Interviewer: The target is a phosphopantetheine-binding protein from Streptomyces.

Target sequence: MTPVAAHLAQARDLLRGCLRPPSMSDLISDTDLLAYAGVDSLATIQLIARCEAVLDRPLTPHEAGGLDSITAVAELLATSPAAGTGTSTEGTSERGRA

Starting nanobody, numbered sequentially along its chain: QVQLVESGGGLVQAGGSLRLSCAASGRTDSIVVSGWFRQAPGKEREFVAVVIKSGGNTDYAHSVKGRFTISRDNAKNTVYLQMNSLKPEDTAVYYCAVLRQISGGVYYLYWGQGTQVTVSS

Here is the predicted structure of the unmutated complex.
């Protein structure tokens, strides 16, 4: 499983919290452009804020402007040193790695 | 650059009201969304309310809908949060946030320093 693939469910979950109704996330494919799927600026500020909270850092302007799809959000989440190493379903025997 | 100054926080009894203000200065012409988030001790920062600059559409967290009203004075570049029927659960530091769009792929998110709201029983 790639680091991006490991974060797709998390990315969808973050998006779900920004949508009205939240179940709209189930109708959006991983690669759909969020702007065309009805994600407006009201949802966008919430999504950026949620990503910052998960990563425990501010996003750069390009990161914030590049959240165009669930895949793009997952790519961002995979940039965190903790987020990338937090998926231990593969290679779980390597507990000592920092 | 955008600078945000929050005011209006304080101590209030349950059932009371407060009005928060957030004045924006600097490069305000490209602000597209303004809003409020809050963080209670030991909890994650959470969404409260947002308003689009153009058209005035709003969105609210479920827990505050019907009690809080966000509004915007475009001439003053100020966003307000009218908080009515306050509950102890509303106790938090409230942060103003604005989203500024430079181009289709470049957003700046700015945060205020926060204002404390404390709701006592």

Designer: All structures and binding effects here are computed predictions rather than experimental measurements.

Interviewer: The first mutant combines Ile52Asp in the binder's CDR2 with Val106Ala and Tyr107Leu in CDR3. What do those positions touch beforehand?

Designer: Ile52 rests on the target's Leu42, and Val106 on its Pro61 and His62. Tyr107 meets target Thr44, Ile48, Ala64 and Gly65, and makes a backbone-to-backbone hydrogen bond with Pro61.

Predicted affinity rises, so this becomes the current lead. Asp52 only grazes Leu42, which binder Val33 now contacts. Ala106 keeps Pro61, while Leu107 keeps Ala64, Gly65 and the backbone bond. Smaller side chains may let CDR3 settle more comfortably, but no single mutation can take the credit.

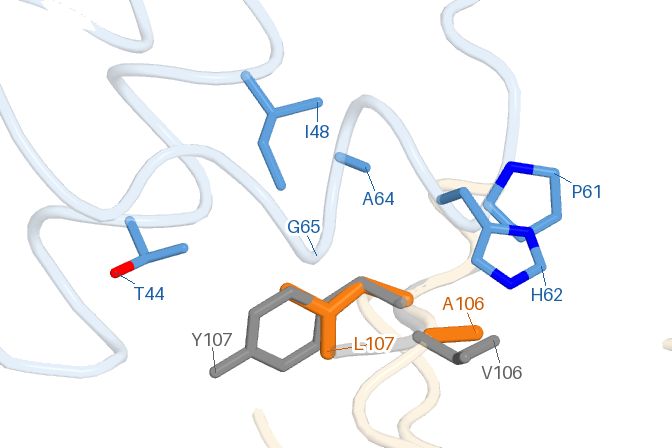
Tyr107Leu and Val106Ala near target Pro61, His62, Ala64 and Gly65, with old side chains gray, new ones orange and target residues blue. Dashes in these pictures mark polar contacts in a single prediction; the text counts only contacts that most of the models share.

Interviewer: In CDR3, Leu109 lies against the target's Ile45, Ile48 and Ala49. What does Leu109Tyr do?

Designer: It is expected to hurt badly. The tyrosine keeps Ile48, reaches Glu52, Leu59 and Ala64, and hydrogen-bonds to Leu59's backbone, but leaves Ile45 and Ala49. The binder shifts, and its Leu99 loses Ile48. The longer side chain probably disrupts the fit against this hydrophobic helix face.

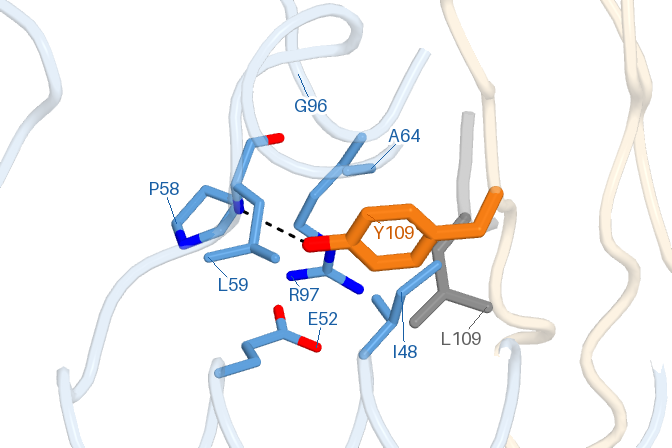
Leu109Tyr with target Ile48, Glu52, Leu59 and Ala64.

Interviewer: What about Val51Trp and Asp59Gly in CDR2, together with Leu109Phe?

Designer: Val51 skims the target's Leu42. Asp59 forms a salt bridge with target Arg20 and a hydrogen bond with Gln46, and Leu109 sits as before.

Predicted affinity falls steeply. Trp51 finds no stable contact, and Gly59 merely brushes Leu42. Phe109 keeps the leucine's partners and adds Glu52. Binder Asp52 gains a hydrogen bond to Ser41, while Val33 loses Leu42. Losing Asp59's polar bonds is a plausible cause, though the mutations cannot be separated.

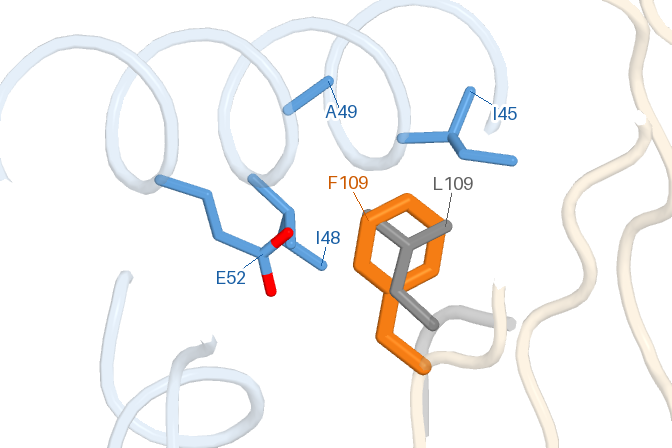
Leu109Phe with target Ile45, Ile48, Ala49 and Glu52.

Interviewer: Asn57, in CDR2, is only just in reach of the target's Leu42. How does Asn57Asp fare?

Designer: Predicted affinity holds steady, and the current lead stays. Aspartate is equally distant from Leu42, and its charge seems to find no partner.

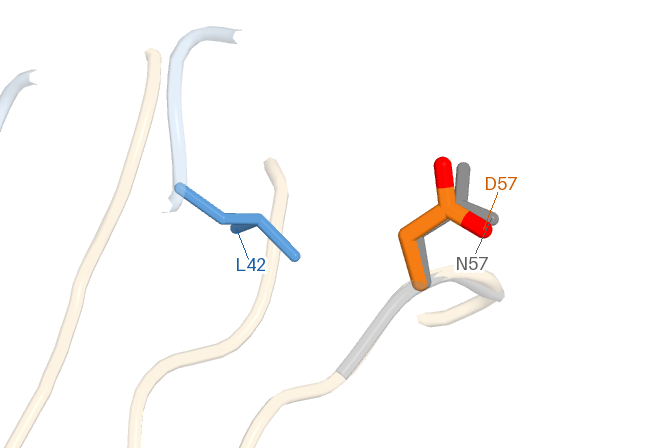
Asn57Asp beside target Leu42.

Interviewer: Take Asp59Tyr, replacing the binder residue that bonds to the target's Arg20 and Gln46.

Designer: That is expected to hurt a great deal. Tyrosine still leans on both residues, but the salt bridge and hydrogen bond disappear. This spot apparently needs a carboxylate to pair with arginine's positive charge and accept a hydrogen bond from glutamine.

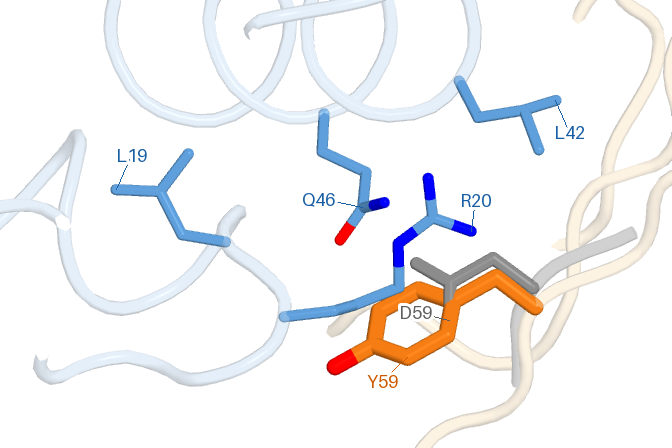
Asp59Tyr with target Leu19, Arg20, Leu42 and Gln46.

Interviewer: Gly105 in CDR3 makes only glancing contact with the target's Gly65. What happens with Gly105His?

Designer: The mutation is expected to help, and it joins the current lead. Histidine lightly brushes Pro61, His62 and Gly65, which hardly explains the gain. Replacing a flexible glycine might steady the loop.

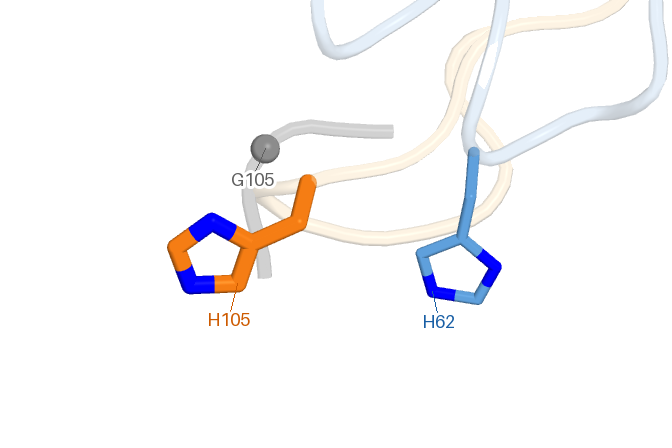
Gly105His near target His62.

Interviewer: And Ala97Tyr, at the base of CDR3, where the alanine scarcely reaches the target's Ile45?

Designer: Predicted affinity falls sharply, and no reliable binding arrangement emerges. New contacts therefore cannot be read, but there may be too little room here for a ring.

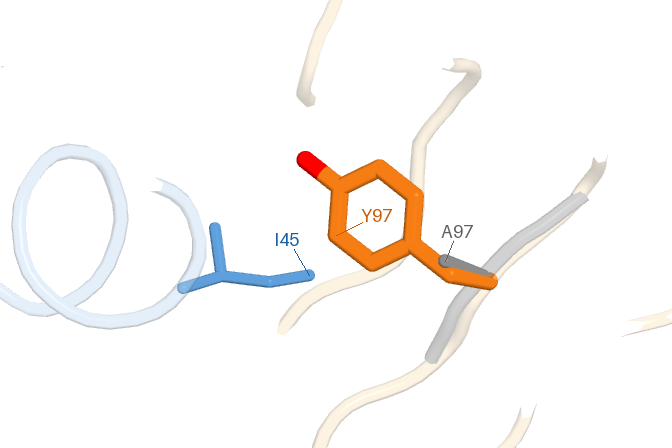
Ala97Tyr near target Ile45, with the mutant overlaid on the earlier design's pose.

Interviewer: With His105 now in the binder, Leu109 still contacts the target's Ile45, Ile48 and Ala49. What does Leu109Tyr do in this setting?

Designer: Again it is expected to hurt severely. Tyrosine makes the same contacts as last time, plus a hydrogen bond to Glu52. The binder moves, so its Phe37 gains Gln46, but Val50 loses Ile45 and Leu99 loses Ile48. New hydrogen bonds apparently cannot make up for disturbed hydrophobic packing.

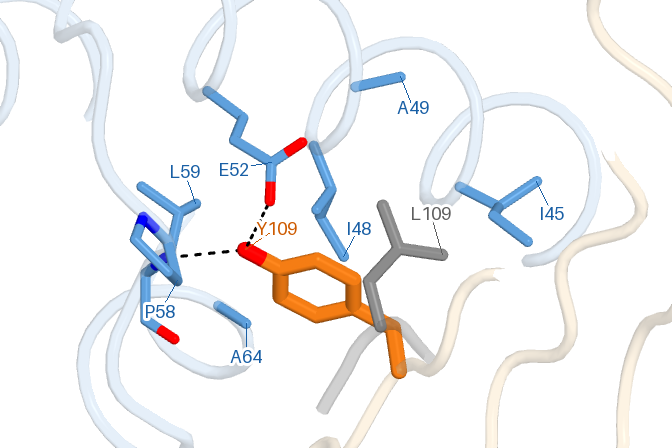
Leu109Tyr among target Ile45, Ile48, Ala49, Glu52, Leu59 and Ala64.

Interviewer: His105 sits at the fringe of the target's Pro61, His62 and Gly65. What about His105Leu?

Designer: There is little change in predicted affinity, so histidine stays. Leucine skims the same residues, suggesting that the earlier gain does not depend on histidine's particular chemistry.

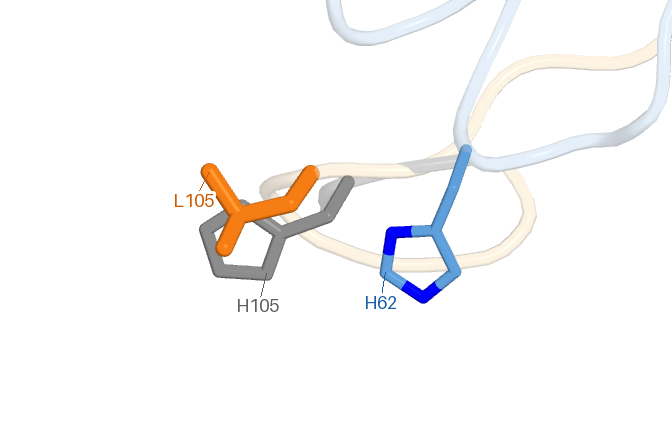
His105Leu near target His62.

Interviewer: Another mutant combines Val33Tyr in CDR1 with Asp52Ser and Ala97Trp. Where does it start from?

Designer: Val33 nestles against the target's Ser41, Leu42 and Ile45. Asp52 is marginally in contact with Leu42, and Ala97 with Ile45.

The combination is expected to hurt heavily, and it yields no trustworthy pose. Crowding around Ile45 is plausible, and would agree with Ala97Tyr, but the individual effects are unknown.

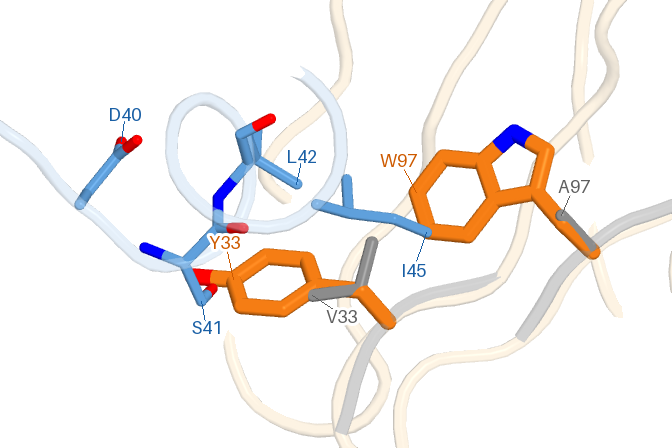
Val33Tyr and Ala97Trp near target Ser41, Leu42 and Ile45, with the mutant overlaid on the earlier design's pose.

Interviewer: How about Asp59Tyr, Leu99Met and His105Thr together?

Designer: Asp59 has its bonds to the target's Arg20 and Gln46. Leu99, in CDR3, presses on target Ile45 and Ile48, and His105 grazes Pro61, His62 and Gly65.

A large fall in predicted affinity follows. Tyr59 again touches both partners without the polar bonds. Met99 keeps both isoleucines and adds Ser41 and Thr44, while Thr105 brushes only Gly65. Asp59Tyr is damaging alone and could account for this, leaving the other mutations unresolved.

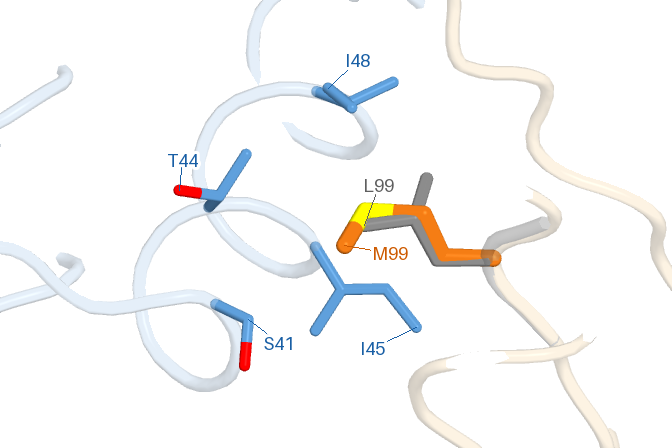
Leu99Met with target Ser41, Thr44, Ile45 and Ile48.

Interviewer: Tyr108 in CDR3 rests against the target's Pro61. Does Tyr108Phe matter?

Designer: It is expected neither to help nor to hurt, and tyrosine remains. Phenylalanine keeps the Pro61 contact, so the ring probably does the work without needing the hydroxyl.

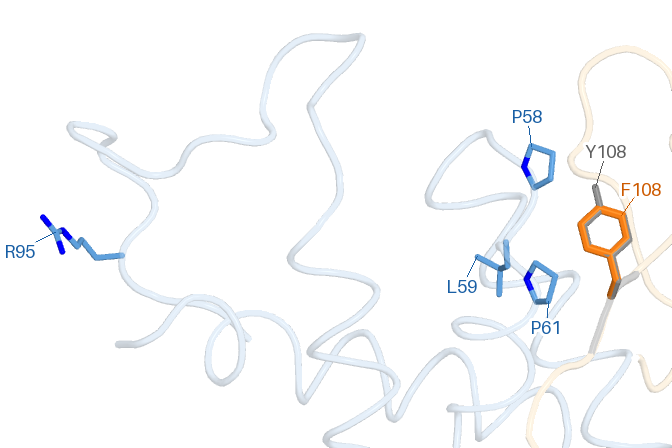
Tyr108Phe with target Pro58, Leu59, Pro61 and Arg95.

Interviewer: Val50 in CDR2 contacts the target's Leu42 and Ile45. What comes of Val50Met?

Designer: Predicted affinity falls a long way. Methionine keeps both contacts and adds Gln46, while binder Leu107 picks up Ile48. The contacts do not explain the loss, though a long, flexible side chain may fit this space less well than compact valine.

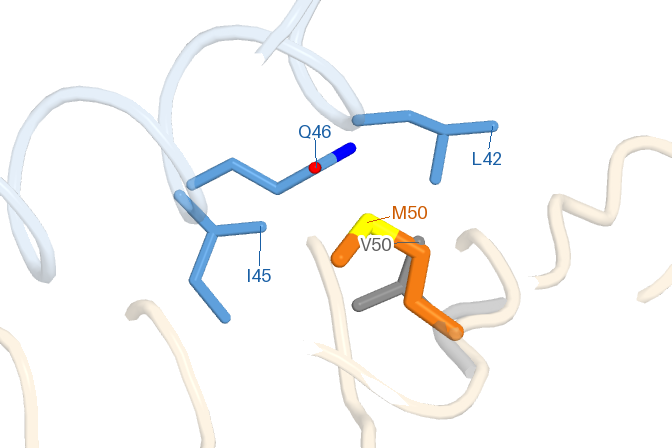
Val50Met with target Leu42, Ile45 and Gln46.

Interviewer: And Leu99Ser, where the binder's leucine covers the target's Ile45 and Ile48?

Designer: It is expected to hurt greatly, with no dependable pose remaining. Small, polar serine presumably cannot bury those isoleucines as leucine does.

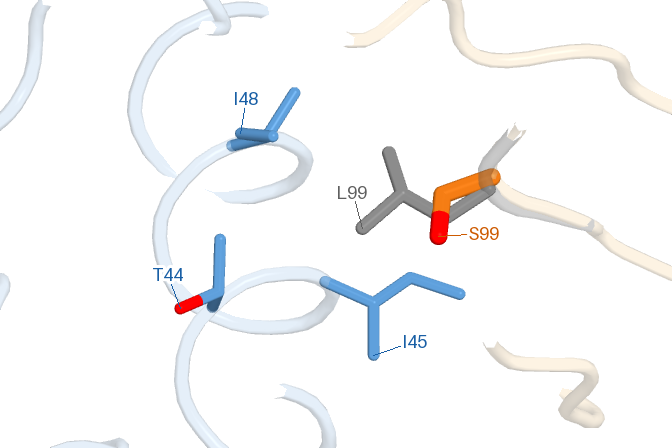
Leu99Ser near target Thr44, Ile45 and Ile48, with the mutant overlaid on the earlier design's pose.

Interviewer: The binder's Ala106 touches the target's Pro61. What does Ala106Leu bring?

Designer: Predicted affinity is essentially level, so alanine is kept. Leucine reaches His62 as well as Pro61, but this probably exposed edge seems to offer little reward for extra bulk.

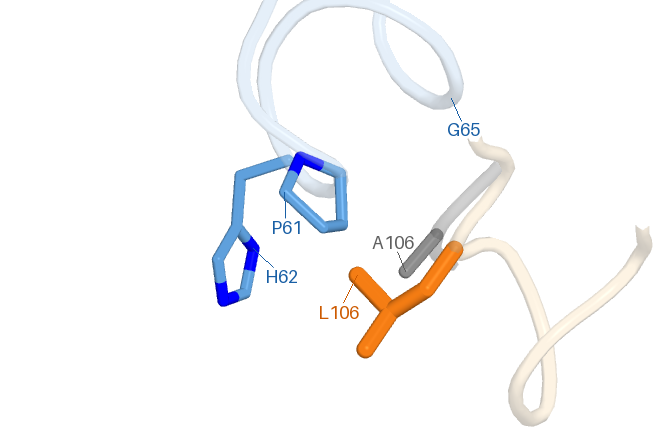
Ala106Leu with target Pro61, His62 and Gly65.

Interviewer: The binder's Leu107 lies over the target's Ala64 and Gly65, with its backbone bonded to Pro61. What about Leu107Met?

Designer: That leaves predicted affinity about where it is, and the current lead stands. Methionine preserves all those contacts. The hydrogen bond uses only backbone atoms, which likely helps the position tolerate a similar side chain.

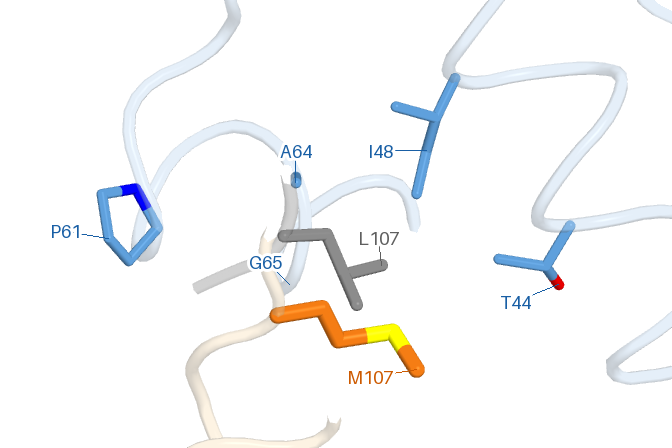
Leu107Met with target Thr44, Ile48, Pro61, Ala64 and Gly65.

Interviewer: Which design comes out best overall?

Designer: The one carrying Ile52Asp, Gly105His, Val106Ala and Tyr107Leu. Its predicted affinity is far above the starting nanobody's, and its interface is modelled with confidence.

Final sequence: QVQLVESGGGLVQAGGSLRLSCAASGRTDSIVVSGWFRQAPGKEREFVAVVDKSGGNTDYAHSVKGRFTISRDNAKNTVYLQMNSLKPEDTAVYYCAVLRQISGHALYLYWGQGTQVTVSS

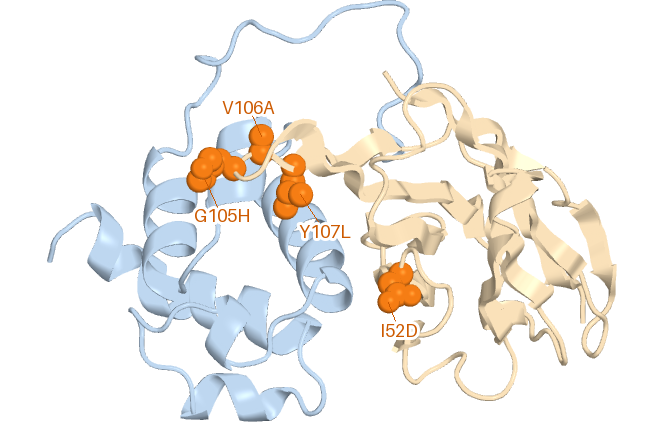
The whole final complex, with the target pale blue, the binder pale orange and side chains that differ from the start as orange spheres.

Interviewer: So what does this target want from a binder?

Designer: The predictions favor closely fitted aliphatic side chains against the target helix bearing Leu42, Ile45, Ile48 and Ala49. The binder's Val33, Val50, Leu99 and Leu109 supply them, with a small Ala97 nearby. In the framework, Phe37 and Trp111 meet target Ala49, Phe47 meets Gln46, and Trp111 hydrogen-bonds to Glu52, although no mutant tests these positions.

They also favor aspartate at binder position 59, paired with target Arg20 and Gln46. Around the target's Pro61, CDR3 keeps its backbone hydrogen bond and has more freedom: histidine or leucine rather than glycine at 105, alanine or leucine at 106, leucine or methionine at 107, and tyrosine or phenylalanine at 108.

The things to avoid are losing Asp59's carboxylate, putting a small polar residue at 99, and adding bulk such as methionine at 50 or tyrosine at 97 or 109. On this surface, extra contacts alone do not mean higher predicted affinity.